User: The target is a DUF2247 domain-containing protein from Bacillus.
Target sequence: MDLAIHWNSEIEQRKWKYSILMSMREKNNDYDTLLENVANLYSDFNYPEDMKGFIYYLEPDEGYDSSKYTKNENIRRLIDKLDSFLQSEQKALQEV
Starting antibody, heavy-chain and light-chain variable domains: VH: EVQLVQSGAEVKKPGESLKISCKGSGYTSKTYFIGWVRQMPGKGLEWMGFIVINNGYTNYAPSFQGQVTISADKSISTAYLQWSSLKASDTAMYYCARALSVVNPNTYDSWGQGTLVTVSS VL: DIQMTQSPSSLSASVGDRVTITCRASQSVFDDLAWYQQKPGKAPKLLIYAADNLQSGVPSRFSGSGSGTDFTLTISSLQPEDFATYYCQQAQIHTSTFGQGTKVEIK

Modelled complex:
Amino acid sequence: MDLAIHWNSEIEQRKWKYSILMSMREKNNDYDTLLENVANLYSDFNYPEDMKGFIYYLEPDEGYDSSKYTKNENIRRLIDKLDSFLQSEQKALQEV
Amino acid sequence: EVQLVQSGAEVKKPGESLKISCKGSGYTSKTYFIGWVRQMPGKGLEWMGFIVINNGYTNYAPSFQGQVTISADKSISTAYLQWSSLKASDTAMYYCARALSVVNPNTYDSWGQGTLVTVSS
Amino acid sequence: DIQMTQSPSSLSASVGDRVTITCRASQSVFDDLAWYQQKPGKAPKLLIYAADNLQSGVPSRFSGSGSGTDFTLTISSLQPEDFATYYCQQAQIHTSTFGQGTKVEIK
Repeated sequence: MDLAIHWNSEIEQRKWKYSILMSMREKNNDYDTLLENVANLYSDFNYPEDMKGFIYYLEPDEGYDSSKYTKNENIRRLIDKLDSFLQSEQKALQEV
Repeated sequence: EVQLVQSGAEVKKPGESLKISCKGSGYTSKTYFIGWVRQMPGKGLEWMGFIVINNGYTNYAPSFQGQVTISADKSISTAYLQWSSLKASDTAMYYCARALSVVNPNTYDSWGQGTLVTVSS
Repeated sequence: DIQMTQSPSSLSASVGDRVTITCRASQSVFDDLAWYQQKPGKAPKLLIYAADNLQSGVPSRFSGSGSGTDFTLTISSLQPEDFATYYCQQAQIHTSTFGQGTKVEIK
């Protein structure tokens, strides 16, 4: 009973997070504004682990040295990670 | 318009603790990126690190890691710089500063007025 | 660590002079370079960001140029209020370093 209720609540929050992120991605042509809104959503959802890869102020994964790339290249990397996350979530949420 | 108001000057003795503050006002990002910069008497500017006020995420310059603590209280939009045991070499002006934009997070377009910390016996 | 070296350490100039200050990075910082002005007893003020972008409210006599490792701040016609110390800063996303500063004094 409690586990089933817990899982449903987590799935509904996951769907809501996805829907807001997708809306932000579709609406924002300015990457500065997009990355700010994404970081604010990260805060709103209490810093979920699955968003860390595209939060602009977090240290990159080991093996990526942001000092070796232009600002635009570093931003592009974050947007690509966001797009990959959204694609993966779309597929996962269609199964539930 | 962003304003950063720092706490007043401090005169301390070696070994004492100290916590200075930087209160931000103005608009409206849930993510608030504050840098700390030291200027020793007659010397240049030194980047110490930054904090994201929202969650306390910090990144220190290597020479300041473990030497000082950067912290925040997001409910009052305030960042802090703290020493557990001051040294005479901590005598300096300390500035807080706010990032120009998300994509220019270490470029500072708004600065606090500075807090002079004097540590002498 | 990226080190930023300014030249000269100080200079003397007259009102109306063209002033050029250089900044060299120990490795490429691309265009992630800012310039600040600081007057005695005051906080620094942003002049130039991303190597060559003039900050809002900064007089057009200030300009920045360069990319990679070599950067220049130019004051086309020095004014009395421009006597100050100038700092370059590499301002990459996760790390930052200031140059040692260049003091511009009255000749």
All structures and outcomes discussed here are computed, not measured, and residues are numbered sequentially along each chain. The first mutant combines heavy-chain Phe33 to Tyr in CDR-H1 with light-chain Phe30 to His and Asp32 to Lys in CDR-L1. How does it compare with the starting design, its parent?

Model: It is predicted to bind far more weakly, so the parent stays. In the parent, heavy-chain Phe33 rests on the target's Tyr57, light-chain Phe30 covers Lys68, Tyr69 and Thr70, and light-chain Asp32 forms a salt bridge with Lys71. The mutant's modelled pose is too uncertain to read new contacts from. One likely problem is that Lys32 would set positive charge against the target's Lys71, but the three mutations aren't separated.

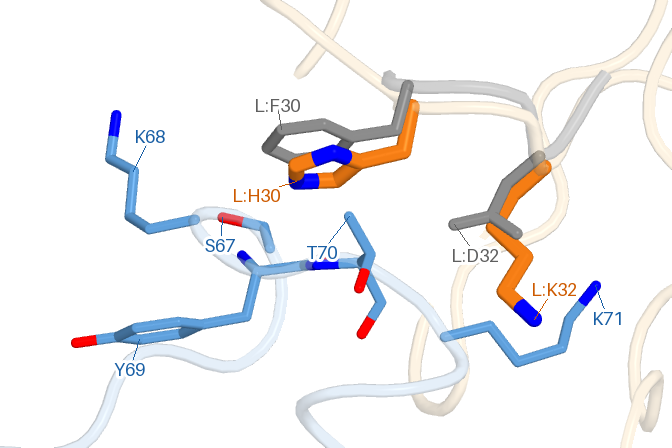
Light-chain Phe30 to His and Asp32 to Lys laid onto the earlier pose, with old side chains gray, new ones orange, and the target's Ser67, Lys68, Tyr69, Thr70 and Lys71 blue. Only one of the repeated predictions is pictured each time, with dashes for its possible hydrogen bonds; the text goes by what most predictions agree on, which may be fewer bonds.

User: Next is a single mutation in CDR-H3, heavy-chain Asn104 to Tyr. What happens?

Model: This mutant is a better predicted binder and becomes the new parent. Asn104 hydrogen-bonds to the target's Lys71, whereas Tyr104 lies against that lysine. The broader aromatic surface probably suits the long lysine side chain. The gain comes despite losses elsewhere, including the hydrogen bond from heavy-chain Asn59 to the target's Glu59.

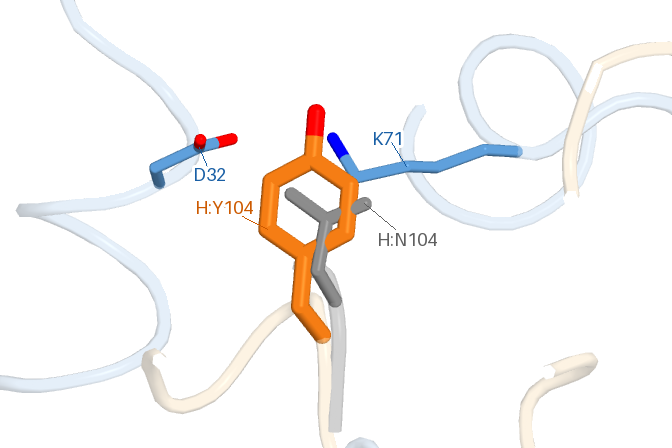
Heavy-chain Asn104 to Tyr, with the target's Asp32 and Lys71.

User: Now three mutations in CDR-H2 together: heavy-chain Val52 to Phe, Asn55 to Gln and Tyr57 to Phe. How does that mutant do?

Model: A large predicted loss; the parent is kept. In the parent, Val52 touches the target's Tyr57. Asn55 sits on Tyr47 and hydrogen-bonds to Tyr57, while heavy-chain Tyr57 covers the target's Tyr57 and Leu58 and hydrogen-bonds to the backbone of Glu59. The mutant has no dependable modelled pose, so the contacts can't show which change matters most. Extra bulk at 52 and 55 may crowd this surface.

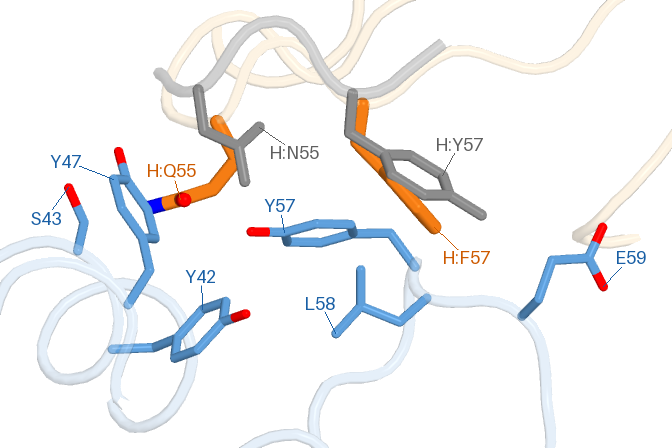
Heavy-chain Asn55 to Gln and Tyr57 to Phe laid onto the earlier pose, with the target's Tyr42, Ser43, Tyr47, Tyr57, Leu58 and Glu59.

User: What about heavy-chain Asn54 to Ala, alone, in CDR-H2?

Model: It is expected to reduce affinity, so the parent is unchanged. The backbone of Asn54 hydrogen-bonds to the target's Tyr47. With Ala54 that bond is gone, leaving only a glancing touch on Ser43 and Tyr47. Since the bond came from the backbone, its loss suggests that the loop shifts slightly.

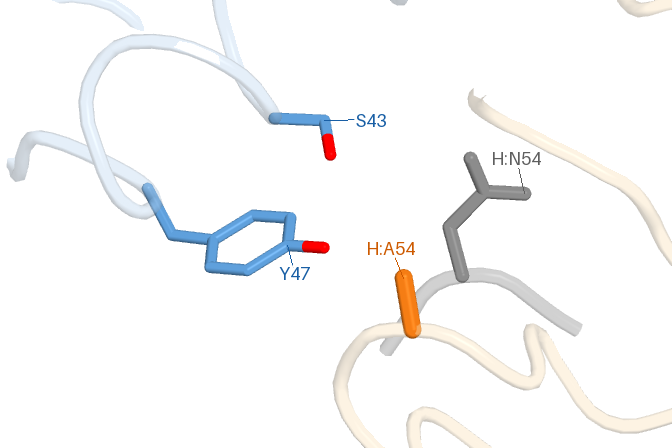
Heavy-chain Asn54 to Ala, with the target's Ser43 and Tyr47.

User: The next mutant joins heavy-chain Asn55 to Asp, heavy-chain Tyr104 to Gly and light-chain Ser28 to Pro in CDR-L1. Where does it land?

Model: Level with the parent by prediction, so it isn't carried forward. Asp55 keeps both of Asn55's contacts, resting on the target's Tyr47 and hydrogen-bonding to Tyr57. Gly104 loses Tyr104's contact with Lys71, and Pro28 adds only a faint touch on Ser67. The model doesn't show what offsets the lost tyrosine, which leaves some doubt about how much Tyr104 contributes.

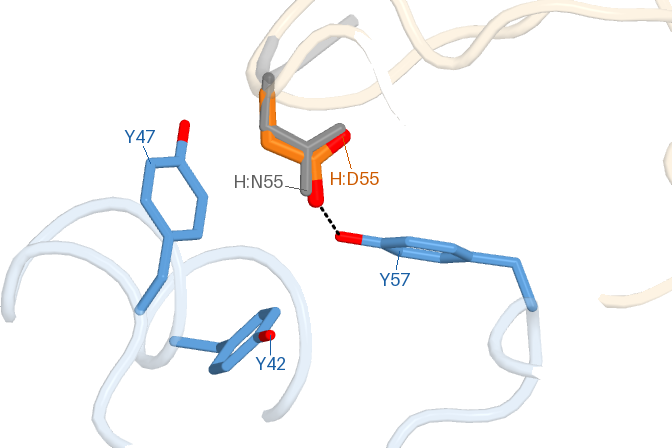
Heavy-chain Asn55 to Asp, with the target's Tyr42, Tyr47 and Tyr57.

User: And heavy-chain Asn54 to Pro, Tyr57 to Phe and Val102 to Glu, all in one mutant?

Model: That mutant is predicted to bind much more weakly, and the parent stands. Pro54 loses the backbone hydrogen bond to the target's Tyr47. Phe57 still covers Tyr57 and Leu58 but gives up the hydrogen bond to Glu59's backbone. In CDR-H3, Val102 rests on the target's Glu36, and Glu102 puts a second negative charge beside it. That repulsion is a plausible cause, though the trio can't be split.

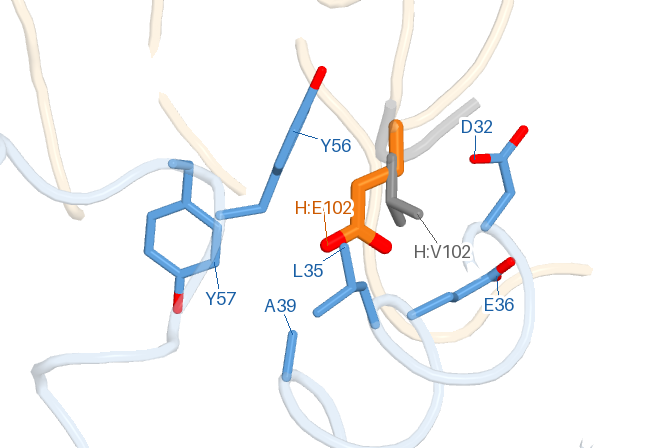
Heavy-chain Val102 to Glu, with the target's Asp32, Leu35, Glu36, Ala39, Tyr56 and Tyr57.

User: Heavy-chain Tyr57 to Glu is tried by itself next. What is its effect?

Model: It is a far poorer predicted binder, and the parent remains. Tyr57 touches the target's Tyr57 and Leu58 and hydrogen-bonds to the backbone of Glu59. Glu57 keeps only the contact with Leu58. A charged side chain is probably a bad match for this greasy patch, particularly with the acidic Glu59 nearby.

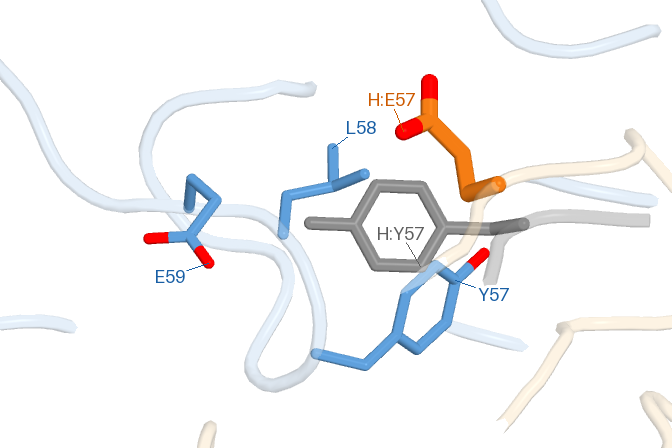
Heavy-chain Tyr57 to Glu, with the target's Tyr57, Leu58 and Glu59.

User: In CDR-L1, light-chain Asp32 to Glu keeps the charge and lengthens the side chain. Does that change anything?

Model: Yes, it is expected to enhance affinity, and it becomes the new parent. In the previous parent, Asp32 only grazes the target's Lys71; Glu32 rests firmly against it. The likely reason is reach: the same negative charge on a longer side chain meets the lysine better.

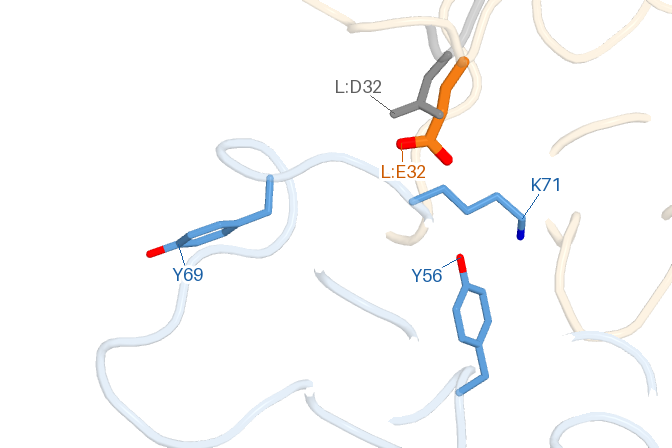
Light-chain Asp32 to Glu, with the target's Tyr56, Tyr69 and Lys71.

User: Then light-chain His94 to Tyr, in CDR-L3?

Model: No clear predicted change, so the parent stays. His94 hydrogen-bonds to the backbone of the target's Tyr57 and Leu58 and to Ser66, and touches Pro60. Tyr94 keeps the bond to Leu58's backbone and spreads over Leu58, Glu59 and Pro60, but loses Ser66. Nearby, light-chain Gln92 lets go of Ser67. Wider contact seems to be traded for fewer polar ones.

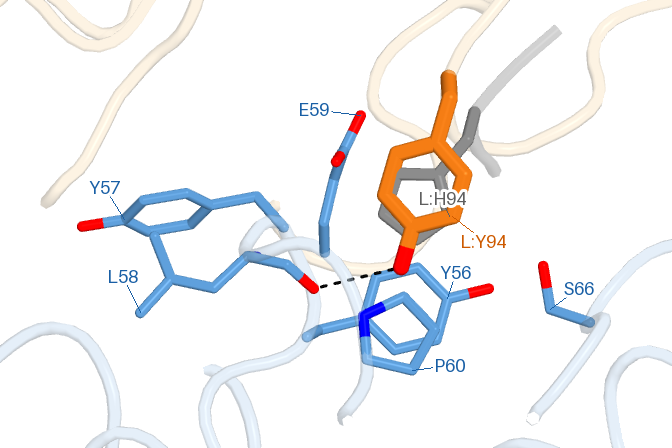
Light-chain His94 to Tyr, with the target's Tyr56, Tyr57, Leu58, Glu59, Pro60 and Ser66.

User: What does heavy-chain Val52 to Trp do in CDR-H2?

Model: It brings a large predicted loss, leaving the parent in place. Val52 touches the target's Tyr57, and Trp52 touches both Tyr57 and Ala39, so the local contacts actually grow. They don't explain the result by themselves. Trp may simply be too big here, and heavy-chain Thr31 does lose its backbone hydrogen bond to Asn40.

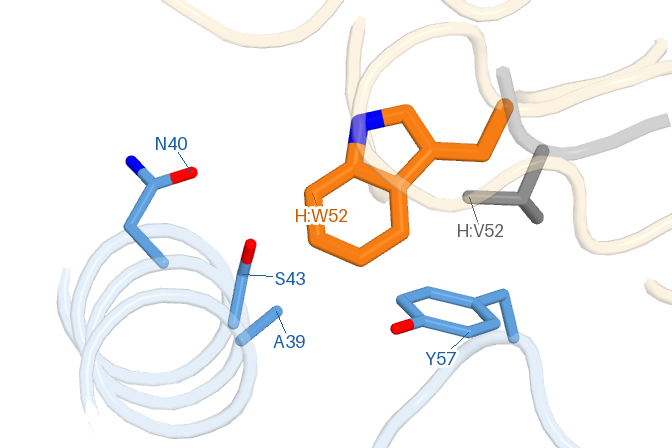
Heavy-chain Val52 to Trp, with the target's Ala39, Asn40, Ser43 and Tyr57.

User: The following mutant combines heavy-chain Asn54 to Asp and Asn55 to Pro with light-chain His94 to Tyr. How does it fare?

Model: It is predicted to bind more tightly, and it becomes the new parent. Asp54 hydrogen-bonds to the target's Tyr47 through its side chain, where Asn54 used its backbone. Pro55 rests on Tyr47 and Tyr57, giving up Asn55's hydrogen bond to Tyr57. Tyr94 makes the same contacts as it did alone. Since it made no clear difference then, the gain probably depends on the heavy-chain pair, whose separate shares are unknown.

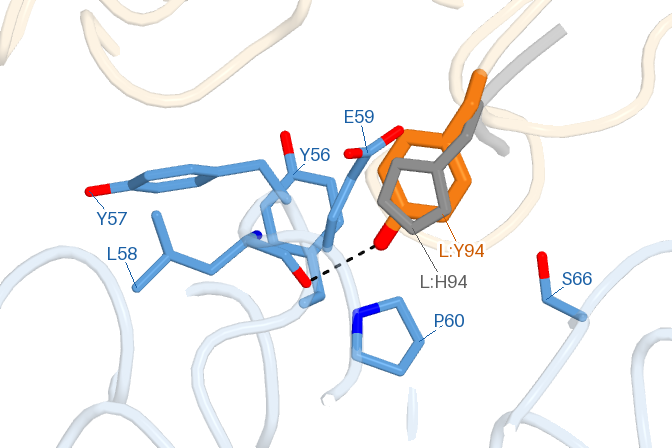
Light-chain His94 to Tyr in the combined mutant, with the target's Tyr56, Tyr57, Leu58, Glu59, Pro60 and Ser66.

User: Back to heavy-chain position 57, this time Tyr57 to Val. What is the outcome?

Model: Roughly equal to the parent in predicted affinity, so the parent is retained. Val57 still touches the target's Tyr57 but loses Leu58 and the hydrogen bond to Glu59's backbone. An uncharged, greasy side chain seems to be enough here, which fits the poor prediction for Glu57.

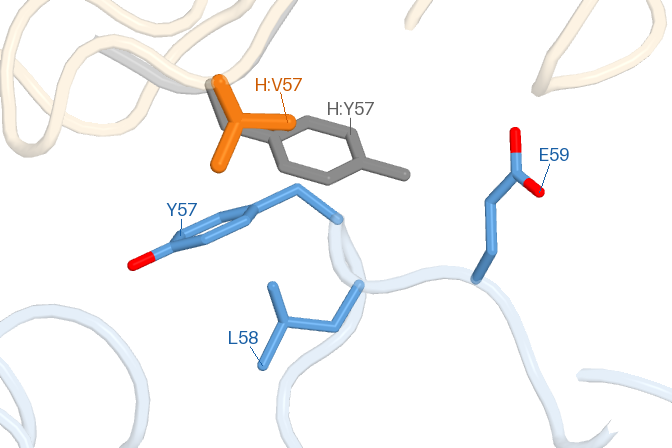
Heavy-chain Tyr57 to Val, with the target's Tyr57, Leu58 and Glu59.

User: And heavy-chain Ser29 to Thr, in CDR-H1?

Model: Predicted affinity hardly moves, and the parent is kept. Ser29 merely brushes the target's Glu36 and Asn40, while Thr29 rests on Glu36 and hydrogen-bonds to it. Why these added contacts bring no predicted gain isn't clear from the model.

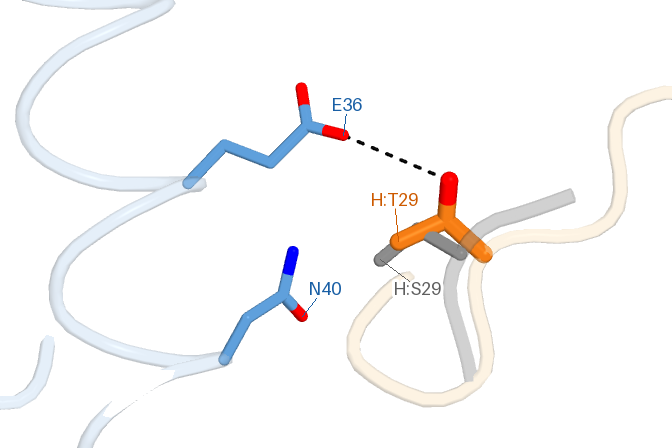
Heavy-chain Ser29 to Thr, with the target's Glu36 and Asn40.

User: What if heavy-chain Val102 becomes Gly?

Model: The mutant is a much poorer predicted binder, so the parent stays. Val102 covers the target's Leu35, Glu36 and Tyr56, and its backbone hydrogen-bonds to Asp32. Gly102 keeps only a backbone hydrogen bond, now to Glu36. The missing hydrophobic side chain is the likely reason.

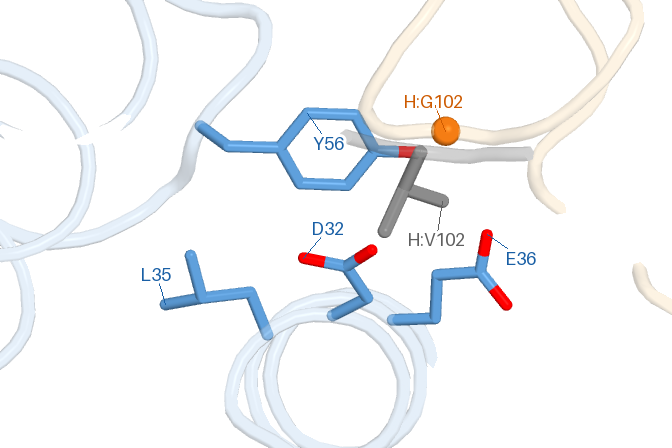
Heavy-chain Val102 to Gly, with the target's Asp32, Leu35, Glu36 and Tyr56.

User: Another triple: heavy-chain Tyr32 to Val, heavy-chain Asp54 to Ser and light-chain Phe30 to Ile. How does it rank?

Model: Far below the parent in predicted affinity, so it is dropped. Tyr32 rests on the target's Glu36 and hydrogen-bonds to it; Val32 does neither. Ser54 keeps the hydrogen bond to Tyr47, and Ile30 still covers Lys68, Tyr69 and Thr70. The contacts therefore point towards losing Tyr32, but no single mutation is isolated.

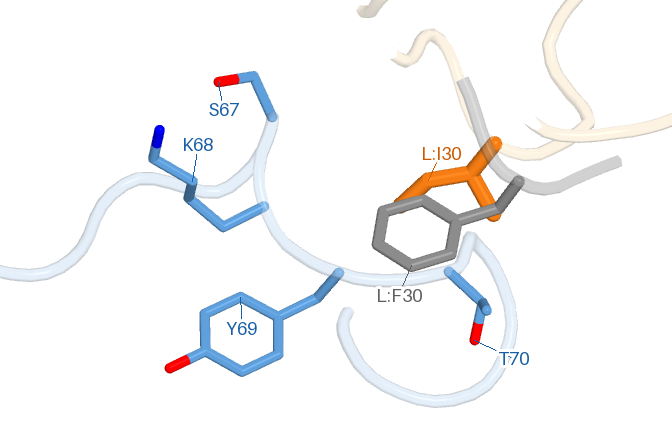
Light-chain Phe30 to Ile, with the target's Ser67, Lys68, Tyr69 and Thr70.

User: Next, heavy-chain Phe33 to Leu with light-chain Glu32 to Lys and Tyr94 to Glu?

Model: This is expected to reduce affinity greatly, and the parent remains. Phe33 touches the target's Tyr56 and Tyr57, but Leu33 keeps only a backbone hydrogen bond to Tyr56. Lys32 leaves Lys71 for Thr70 and the backbone of Ser66 and Tyr69. Glu94 swaps Tyr94's contacts with Leu58, Glu59 and Pro60 for a hydrogen bond to Ser66. Both light-chain changes reverse or add charge near like-charged target residues, a plausible cause.

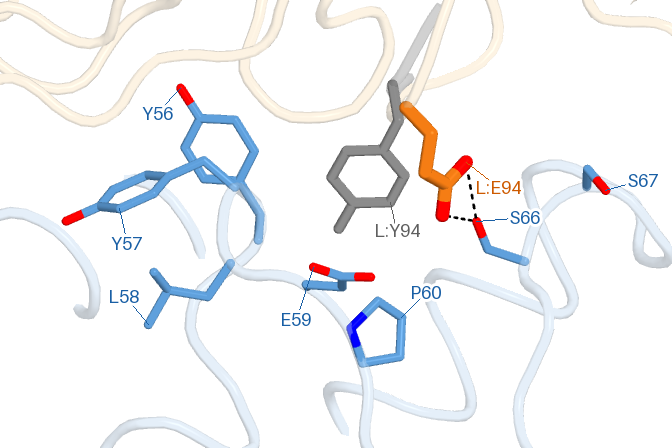
Light-chain Tyr94 to Glu, with the target's Tyr56, Tyr57, Leu58, Glu59, Pro60, Ser66 and Ser67.

User: And heavy-chain Phe33 to Leu on its own?

Model: Little predicted difference, so the parent holds. Leu33 still touches the target's Tyr56 but no longer reaches Tyr57. A smaller hydrophobic side chain appears to be tolerated, so this mutation alone doesn't account for the previous mutant's loss.

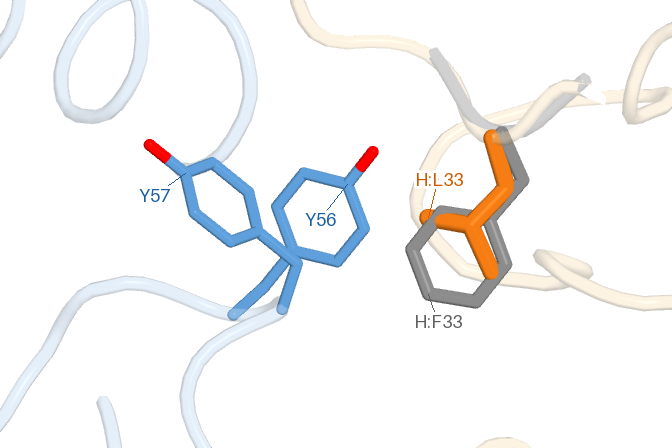
Heavy-chain Phe33 to Leu, with the target's Tyr56 and Tyr57.

User: What about heavy-chain Thr31 to Asn, in CDR-H1?

Model: It is predicted to bind about as well as the parent, which is kept. Asn31 retains Thr31's contact with the target's Ala39 and its hydrogen bonds to Asn40 and Tyr56, and adds one to the backbone of Glu36. Meanwhile, heavy-chain Val103 loses its backbone hydrogen bond to Asp32, which may cancel the benefit.

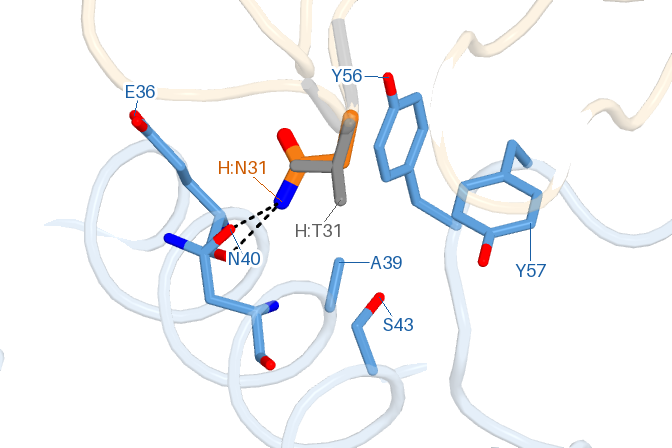
Heavy-chain Thr31 to Asn, with the target's Glu36, Ala39, Asn40, Ser43, Tyr56 and Tyr57.

User: Which design is best overall?

Model: The last parent, carrying heavy-chain Asp54, Pro55 and Tyr104 and light-chain Glu32 and Tyr94. It is predicted to bind far more tightly than the starting design.
Best design, heavy-chain and light-chain variable domains: VH: EVQLVQSGAEVKKPGESLKISCKGSGYTSKTYFIGWVRQMPGKGLEWMGFIVIDPGYTNYAPSFQGQVTISADKSISTAYLQWSSLKASDTAMYYCARALSVVYPNTYDSWGQGTLVTVSS VL: DIQMTQSPSSLSASVGDRVTITCRASQSVFDELAWYQQKPGKAPKLLIYAADNLQSGVPSRFSGSGSGTDFTLTISSLQPEDFATYYCQQAQIYTSTFGQGTKVEIK

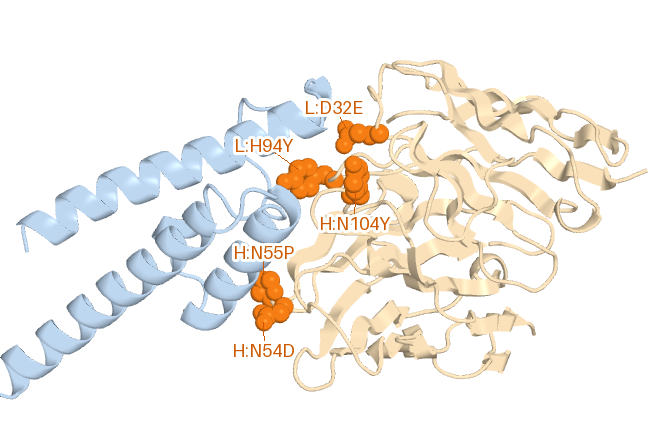
The whole final complex, with the target pale blue, the antibody pale orange, and side chains that differ from the start shown as orange spheres.

User: So what does this target want from a binder?

Model: The predictions favor a compact hydrophobic core on the heavy chain. Val102 should stay: Gly alone costs a lot, and Glu appears in a failed trio. Val52 should stay small, since Trp is a large loss. Position 57 accepts Tyr or Val but not Glu, and position 33 accepts Phe or Leu. Positions 29 and 31 tolerate the small polar changes tried.

Near the target's Tyr47, Ala54 is unfavorable, while Asp54 with Pro55 appears in a winning combination. Tyr104 improves on Asn against Lys71, though the Gly104 combination leaves its value uncertain. Keeping Tyr32 against Glu36 looks prudent but isn't tested alone.

On the light chain, the predictions favor a long acidic side chain at 32, facing Lys71; Lys there occurs only in mutants that lose badly. Position 94 takes His or Tyr, while Glu occurs only in a failed trio. Phe30 is the safe choice, as its replacements were never isolated. Above all, avoid placing like charges together: acids near the target's Glu36 and Glu59, or bases near Lys71.